User: The target is an HTH arsR-type domain-containing protein, or one domain of it. What site does my 83-residue minibinder face?

Target: MVRTPNSEPDVFGALSHPARRQMLEVLAEADYSVNEIAGHFAMSRPAVSQHLAILKDAGLVTDRREGRCIYYRMEPLGLKPVIDWVSHYRAFWPKHIEQLENLLDKMDE

Starting binder: SEEELIKRIHKIIDAANKVLDEVEKKMESDKALELFFIASEMMEILLDLHEKVDNEEAHSRLSKVSIKYIPAFIKLMEKLANQ

Predicted complex (target, then binder):
Amino acid sequence: MVRTPNSEPDVFGALSHPARRQMLEVLAEADYSVNEIAGHFAMSRPAVSQHLAILKDAGLVTDRREGRCIYYRMEPLGLKPVIDWVSHYRAFWPKHIEQLENLLDKMDE
Amino acid sequence: SEEELIKRIHKIIDAANKVLDEVEKKMESDKALELFFIASEMMEILLDLHEKVDNEEAHSRLSKVSIKYIPAFIKLMEKLANQ
Repeated sequence: MVRTPNSEPDVFGALSHPARRQMLEVLAEADYSVNEIAGHFAMSRPAVSQHLAILKDAGLVTDRREGRCIYYRMEPLGLKPVIDWVSHYRAFWPKHIEQLENLLDKMDE
Repeated sequence: SEEELIKRIHKIIDAANKVLDEVEKKMESDKALELFFIASEMMEILLDLHEKVDNEEAHSRLSKVSIKYIPAFIKLMEKLANQ
């Protein structure tokens, strides 16, 4: 099945599966190899690799090769589509913007 | 100057960590939507800085705090979806 290209990664689809959400929580602590992730979740290596590929295609993780292992790391820019989506709704909640501005102002002083 | 920029970035990182602390403390309360919007505004600031900052140390520190926002958003979205 051929997916239709779009202008943004499918971050929401990638986040829809509980296992992938749990993998991101683990990767927030350190970079891990596929074997380390599989052992941490008690999943088979092929199942972990499939989930990581979905996360990588969505831009939520990157990989690098170190020796014989491939390590995965979270990519904060992968959340941009979520942040952009939230910004649409946040525009009619100016109270929250003011609360953040007050916090930042106190820290600048 | 580069030193003034780094000082600003450290202050923003401190604010970002305070927002994460508030999320952890209060996400199970009826404030999850407010925390979601506050965290989204802070993350937007962090991502903007991440794209503009060339200093390796500052970039690394920005990345470390920004990474923590991914699981925070996941937990907030899960909370809000269950309401």

Reply: The site is mostly helical. The binder's second and third helices cover a hydrophobic patch including target Met74, Pro76, Leu79, Ile83 and Val86, flanked by target Arg21 and Arg90. All structures and outcomes here are computed predictions, plausible but unverified by measurement.

User: After Ser66→Asn + Lys75→Ile, how well does this binder bind?

Reply: Far less well, the predictions suggest. In the starting third helix, Ser66 rests on target Pro76 and Lys75 grazes target Glu25. The variant cannot be placed reliably. Asparagine might crowd the proline, but neither substitution is tested alone. The starting design remains the incumbent, the best so far, on which the next step builds.

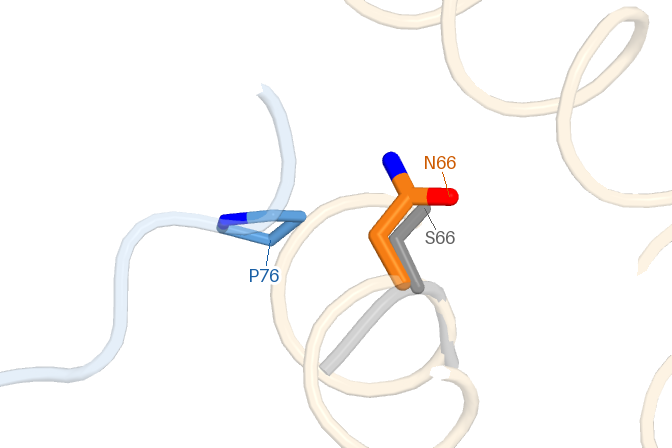
Binder Ser66→Asn beside target Pro76, with the old side chain gray, the new one orange and the target blue. Only one of the repeated predictions is pictured each time, with dashes for its possible hydrogen bonds; a bond that most other predictions lack is treated as absent in the text.

User: What is the expected binding outcome of Met43→Leu + Ile67→Ser + Glu78→Val?

Reply: Binding is predicted to stay about the same. Binder Leu43 keeps target Leu79 and Ile83 but loses Pro76, while serine only skims isoleucine's former partners. Valine trades a salt bridge with target Arg21 for packing against it. New contacts, including binder Met42 on target Leu100, may offset the losses. The incumbent stays.

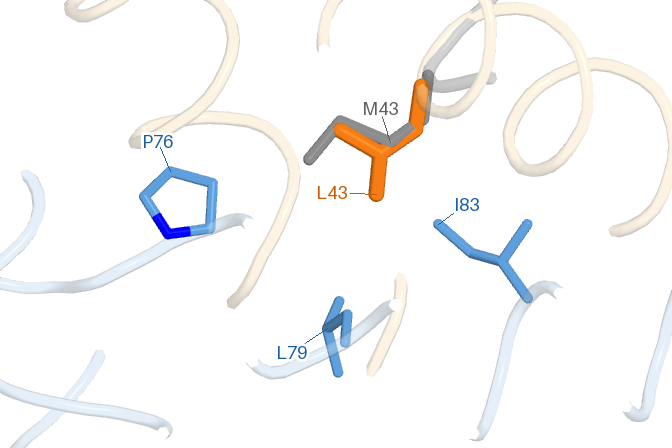
Binder Met43→Leu with target Pro76, Leu79 and Ile83.

User: Is Glu34→Asp + Tyr69→Trp a gain-of-affinity change?

Reply: Yes, predicted affinity improves greatly. In the second helix, Glu34 lay against target His96; the shorter aspartate meets target Gln99 and forms a salt bridge with target Lys95. Binder Tyr69 brushed target Leu79, whereas tryptophan has no consistent partner. The charge pair may help, though credit cannot be divided. Both substitutions carry forward.

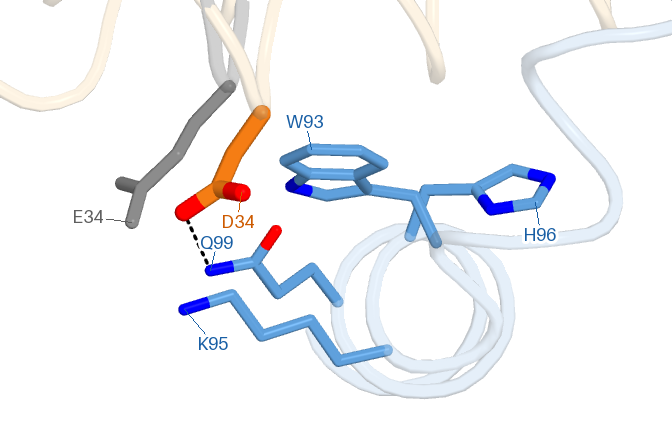
Binder Glu34→Asp with target Trp93, Lys95, His96 and Gln99.

User: After Glu51→Asp + Leu62→Val, how well does it bind?

Reply: Better than before, by prediction. Binder residue 51 stays on target Leu77, and Val62 meets target Pro76, where leucine had no lasting contact. The binder also shifts, forming salt bridges from its Glu56 and Lys64 to target Arg73 and Glu29, respectively. That repositioning may underlie the gain, and this becomes the incumbent.

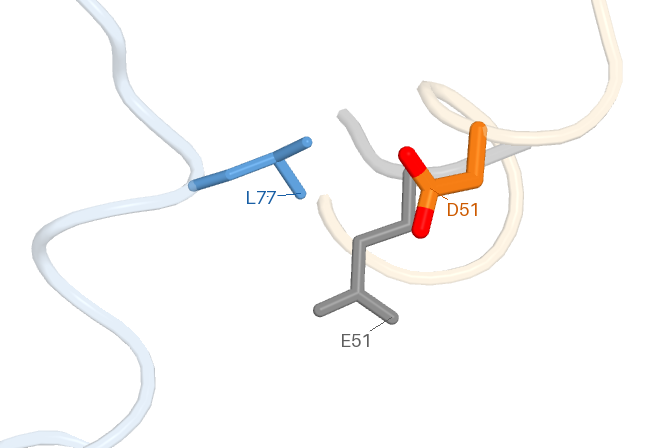
Binder Glu51→Asp beside target Leu77, with the old binder overlaid on the new pose.

User: What outcome is expected from Lys64→His + Ser66→Leu + Ile67→Asp?

Reply: Greatly diminished predicted binding. With no trustworthy placement, only the old contacts offer clues. The Lys64 salt bridge loses its lysine, and aspartate puts a negative charge where binder Ile67 nestled against target Leu24, Glu25, Ala28 and Met74. That largely nonpolar, partly acidic patch probably suits it poorly. The incumbent holds.

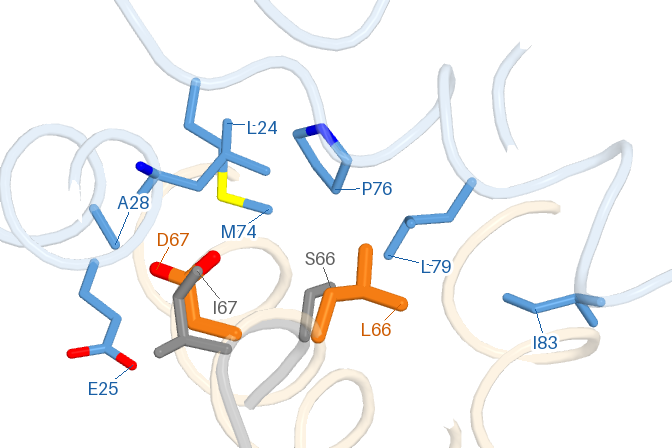
Binder Ile67→Asp and Ser66→Leu overlaid on the earlier pose, near target Leu24, Glu25, Ala28, Met74 and Pro76.

User: Does Glu41→Met + Leu47→Phe + Ile67→Ser gain affinity?

Reply: No, modelled affinity is essentially unchanged. Methionine exchanges a salt bridge with target Arg90 for packing on target Arg90, Ile97 and Leu100. Phenylalanine keeps leucine's partners and adds target Leu79, while serine retains only target Met74. Gains and losses may cancel, and nothing is kept.

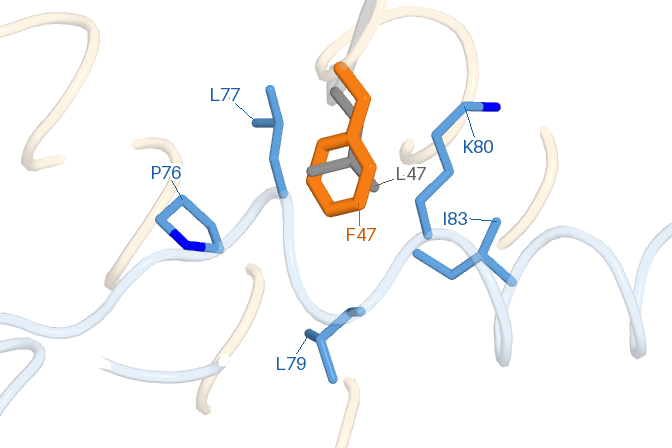
Binder Leu47→Phe among target Pro76, Leu77, Leu79, Lys80 and Ile83.

User: How well does it bind after Ile67→Pro + Phe73→Leu?

Reply: It is predicted to bind far less well. Proline keeps target Glu25 and Ala28 but gives up Leu24 and Met74. Binder Phe73 lay against target Phe12, Val82, Trp85 and Val86, whereas leucine scarcely reaches the two valines. Thinner packing at two places may contribute in this design. The incumbent is retained.

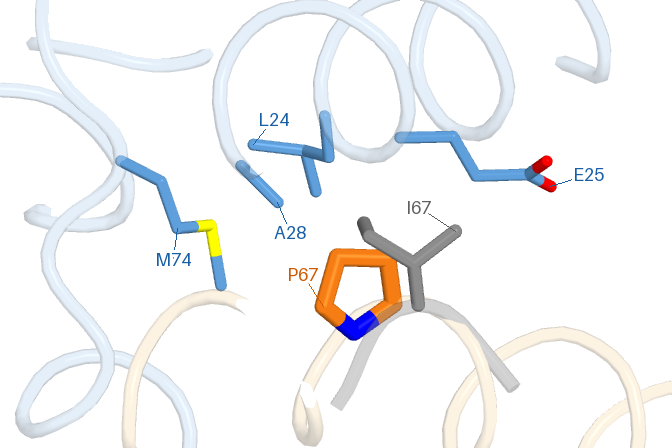
Binder Ile67→Pro with target Leu24, Glu25, Ala28 and Met74.

User: What should I expect from Asp51→Glu + Ile67→Pro + Pro71→Ser?

Reply: Improved computed binding. The restored Glu51 still touches target Leu77, Pro67 again keeps target Glu25 and Ala28, and binder residue 71 has no stable partner before or after. Elsewhere, binder His59 gains packing on target Arg73 and Pro76 and a hydrogen bond to the target Met74 backbone, although binder Lys64 loses its salt bridge.

Proline tends to bend helices, so moving it one turn earlier may reseat the third helix. All three substitutions enter the incumbent.

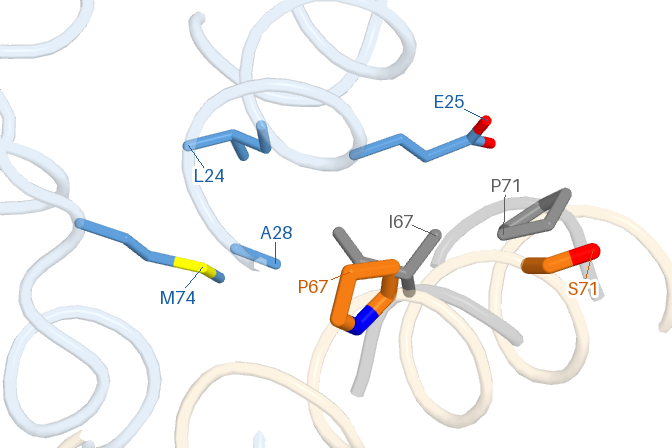
Binder Ile67→Pro and Pro71→Ser with target Leu24, Glu25, Ala28 and Met74.

User: Is Met43→Val + Glu51→Ile + Lys64→Phe a gain-of-affinity change?

Reply: No, it sharply reduces predicted affinity. Valine settles on target Ile83, which methionine only grazed, and isoleucine keeps target Leu77. Binder Lys64 lay against target Glu29, but phenylalanine merely brushes target Ala28. Removing a positive charge beside that glutamate may hurt, though the contacts hardly explain so large a drop. None carries forward.

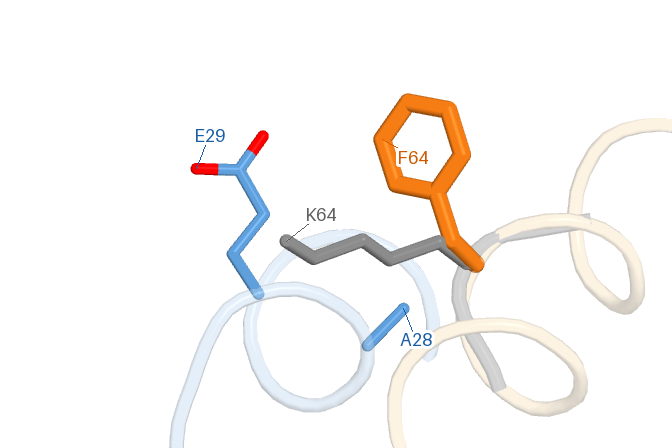
Binder Lys64→Phe near target Ala28 and Glu29.

User: After Leu33→Val + Phe37→Leu, how well does it bind?

Reply: About as well as before, as modelled. Binder Phe37 covered target Val86, Tyr89 and Arg90, while Leu33 had no regular partner. Both replacements lean on target Trp93 instead, so one hydrophobic contact may stand in for another. The incumbent stays.

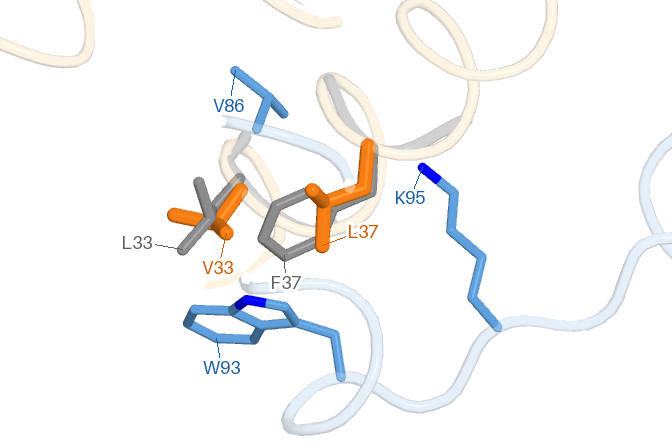
Binder Phe37→Leu and Leu33→Val near target Val86, Trp93 and Lys95, with the old binder overlaid on the new pose.

User: What is the expected outcome of Lys18→Glu + Phe73→Leu?

Reply: Predicted binding is roughly unchanged. Binder residue 18 makes no persistent contact either way. Leucine again gives up most of the ring's packing, and binder Met77 leaves target Trp85. Yet Pro67 with Leu73, so costly earlier, is tolerated here. The surrounding sequence seems to matter in a way these contacts do not explain. Neither substitution is adopted.

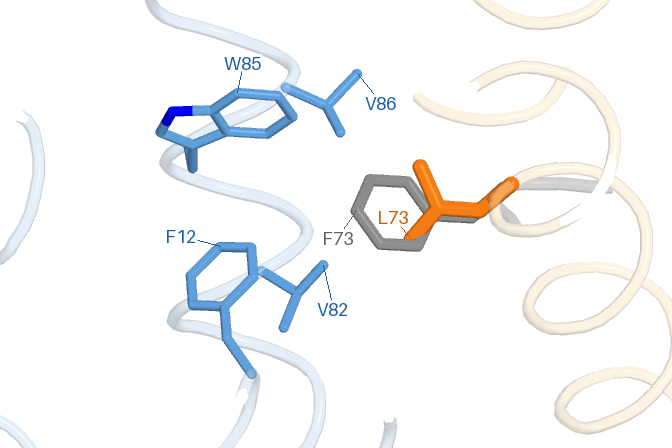
Binder Phe73→Leu with target Phe12, Val82, Trp85 and Val86.

User: Does Asp30→Leu + Leu47→Ile + Ile70→Phe raise affinity?

Reply: No, computed affinity falls. Binder residue 30, in a loop, has no steady partner in either form. Binder Ile47 keeps target Pro76 and Leu77 but loses Lys80 and Ile83. Binder Phe70 swaps target Leu15 for Leu24, retaining Arg21 and Leu79. Both positions remain hydrophobic, so shape may be the problem. The incumbent stands.

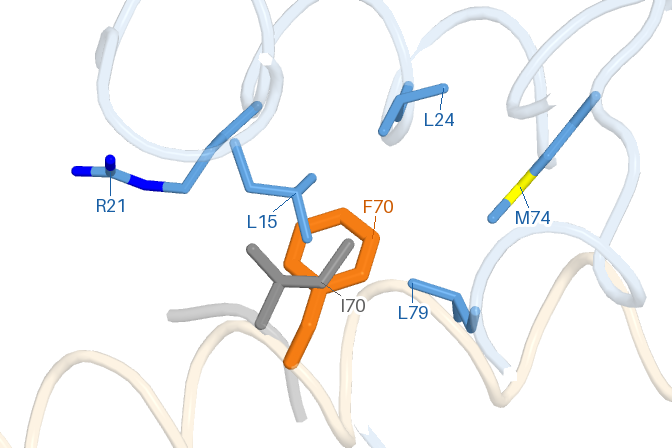
Binder Ile70→Phe among target Leu15, Arg21, Leu24, Met74 and Leu79.

User: How well does it bind after Leu47→Lys + Glu56→Tyr + Ser66→Arg?

Reply: Far less well, according to the prediction, and no dependable pose emerges. Lysine brings charge to leucine's largely hydrophobic seat, tyrosine cannot form glutamate's salt bridge with target Arg73, and bulky arginine replaces a serine tucked against target Met74. Any of these could be responsible, and all are dropped.

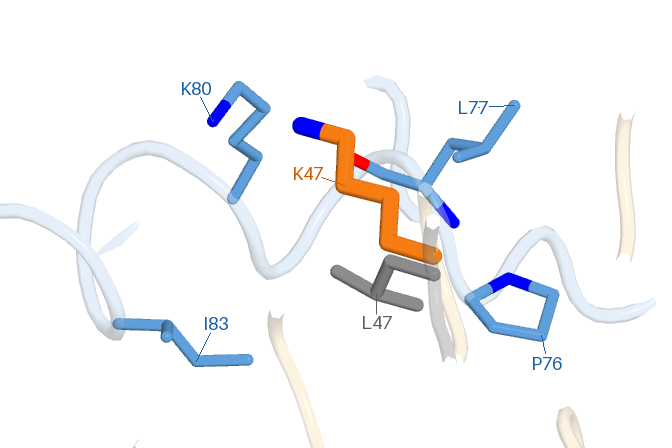
Binder Leu47→Lys overlaid on the earlier pose, with target Pro76, Leu77, Lys80 and Ile83.

User: What outcome is expected from Asp34→Glu + Val62→Leu?

Reply: Little change in predicted binding. Glutamate grazes target Gln99, where aspartate by now has no consistent contact, and leucine meets target Pro76 as valine does. Both restore starting residues, suggesting that neither Asp34 nor Val62 is essential to the incumbent, which stays.

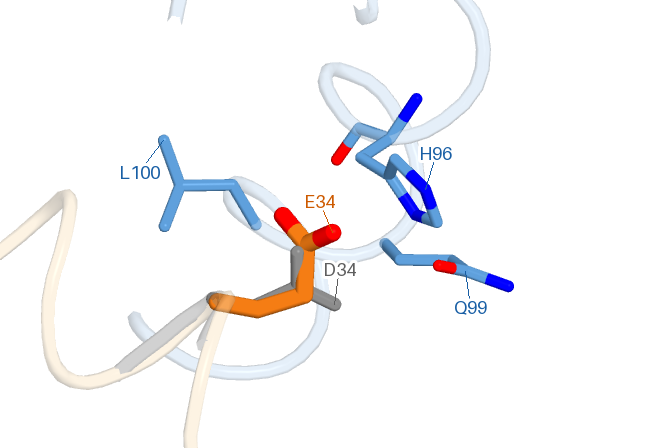
Binder Asp34→Glu near target His96, Gln99 and Leu100.

User: Is Leu33→Met + Ser60→Ala a gain-of-affinity change?

Reply: No, expected affinity is about level. Methionine reaches target Trp93, which leucine does not hold, and alanine skims target Ala28 just as serine does. The added contact seems to bring little, and the incumbent is unchanged.

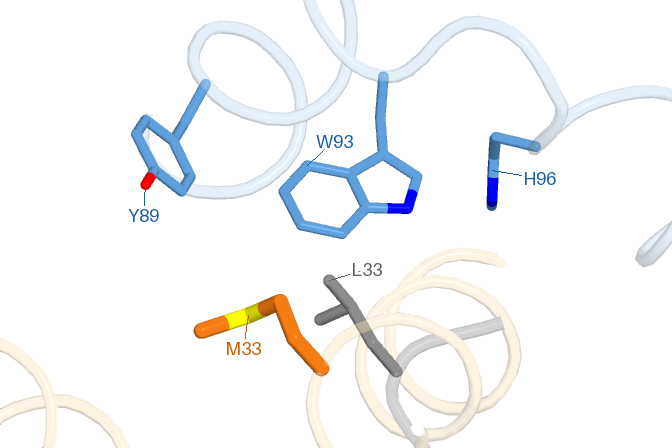
Binder Leu33→Met with target Tyr89, Trp93 and His96.

User: After Asp34→Glu + Met43→Phe + His59→Tyr, how well does it bind?

Reply: About as well as before, by prediction. Glutamate brushes target His96 and Gln99, and phenylalanine presses on target Leu79 and Ile83 more fully than methionine. Tyrosine keeps the backbone hydrogen bond to target Met74 but loses histidine's bond to target Arg73. Binder Leu47 also loses target Leu77 and Lys80, perhaps offsetting the gains. The incumbent remains.

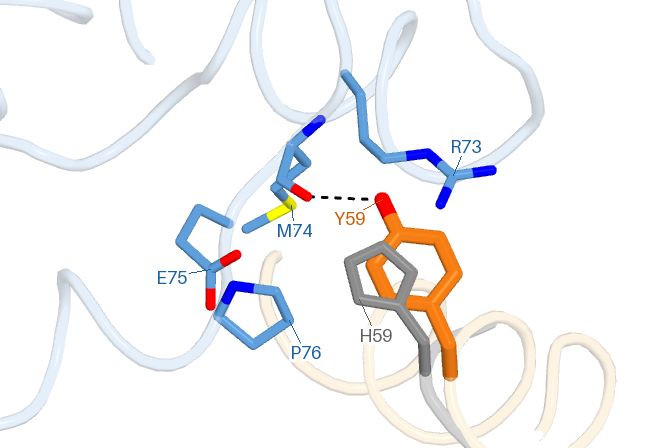
Binder His59→Tyr with target Arg73, Met74, Glu75 and Pro76.

User: Which design comes out best overall?

Reply: The one carrying Glu34→Asp + Leu62→Val + Ile67→Pro + Tyr69→Trp + Pro71→Ser, with residue 51 back to glutamate. It is predicted to bind far better than the start, and its interface is modelled with confidence.

Final binder: SEEELIKRIHKIIDAANKVLDEVEKKMESDKALDLFFIASEMMEILLDLHEKVDNEEAHSRVSKVSPKWISAFIKLMEKLANQ

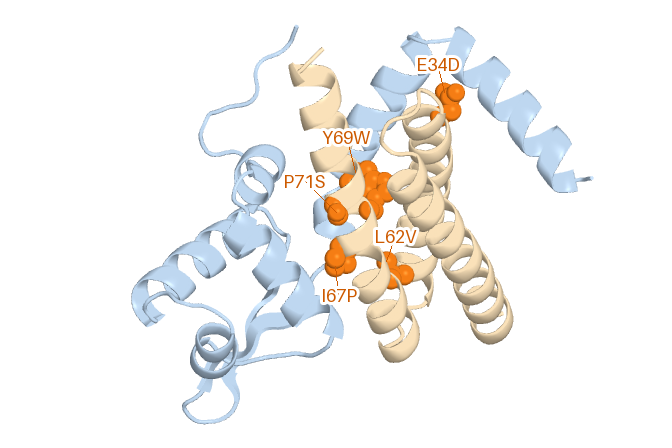
The final complex, with the target pale blue, the binder pale orange and side chains that differ from the start as orange spheres.

User: What does this target want from a binder?

Reply: The predictions favor a hydrophobic face spread over two helices. Binder Leu47 sits among target Pro76, Leu77, Lys80 and Ile83, where phenylalanine also appears tolerated. Binder Ile70 covers target Leu15 and Leu79. The binder's aromatic Phe36, Phe37, Trp69 and Phe73 gather around target Val86, although leucine can serve at 37 or 73 in some settings.

At the rim, the favored design pairs binder Glu41 and Glu56 with target Arg90 and Arg73, keeps binder Lys64 near target Glu29, and hydrogen bonds binder His59 to the target Met74 backbone. It also has a small residue at binder position 66, and proline at 67 together with serine at 71.

The predictions argue against enlarging binder Ser66, or giving the binder lysine or isoleucine at 47, aspartate at 67, or phenylalanine at 64 or 70. Each warning is an inference, because every one of those substitutions comes with others.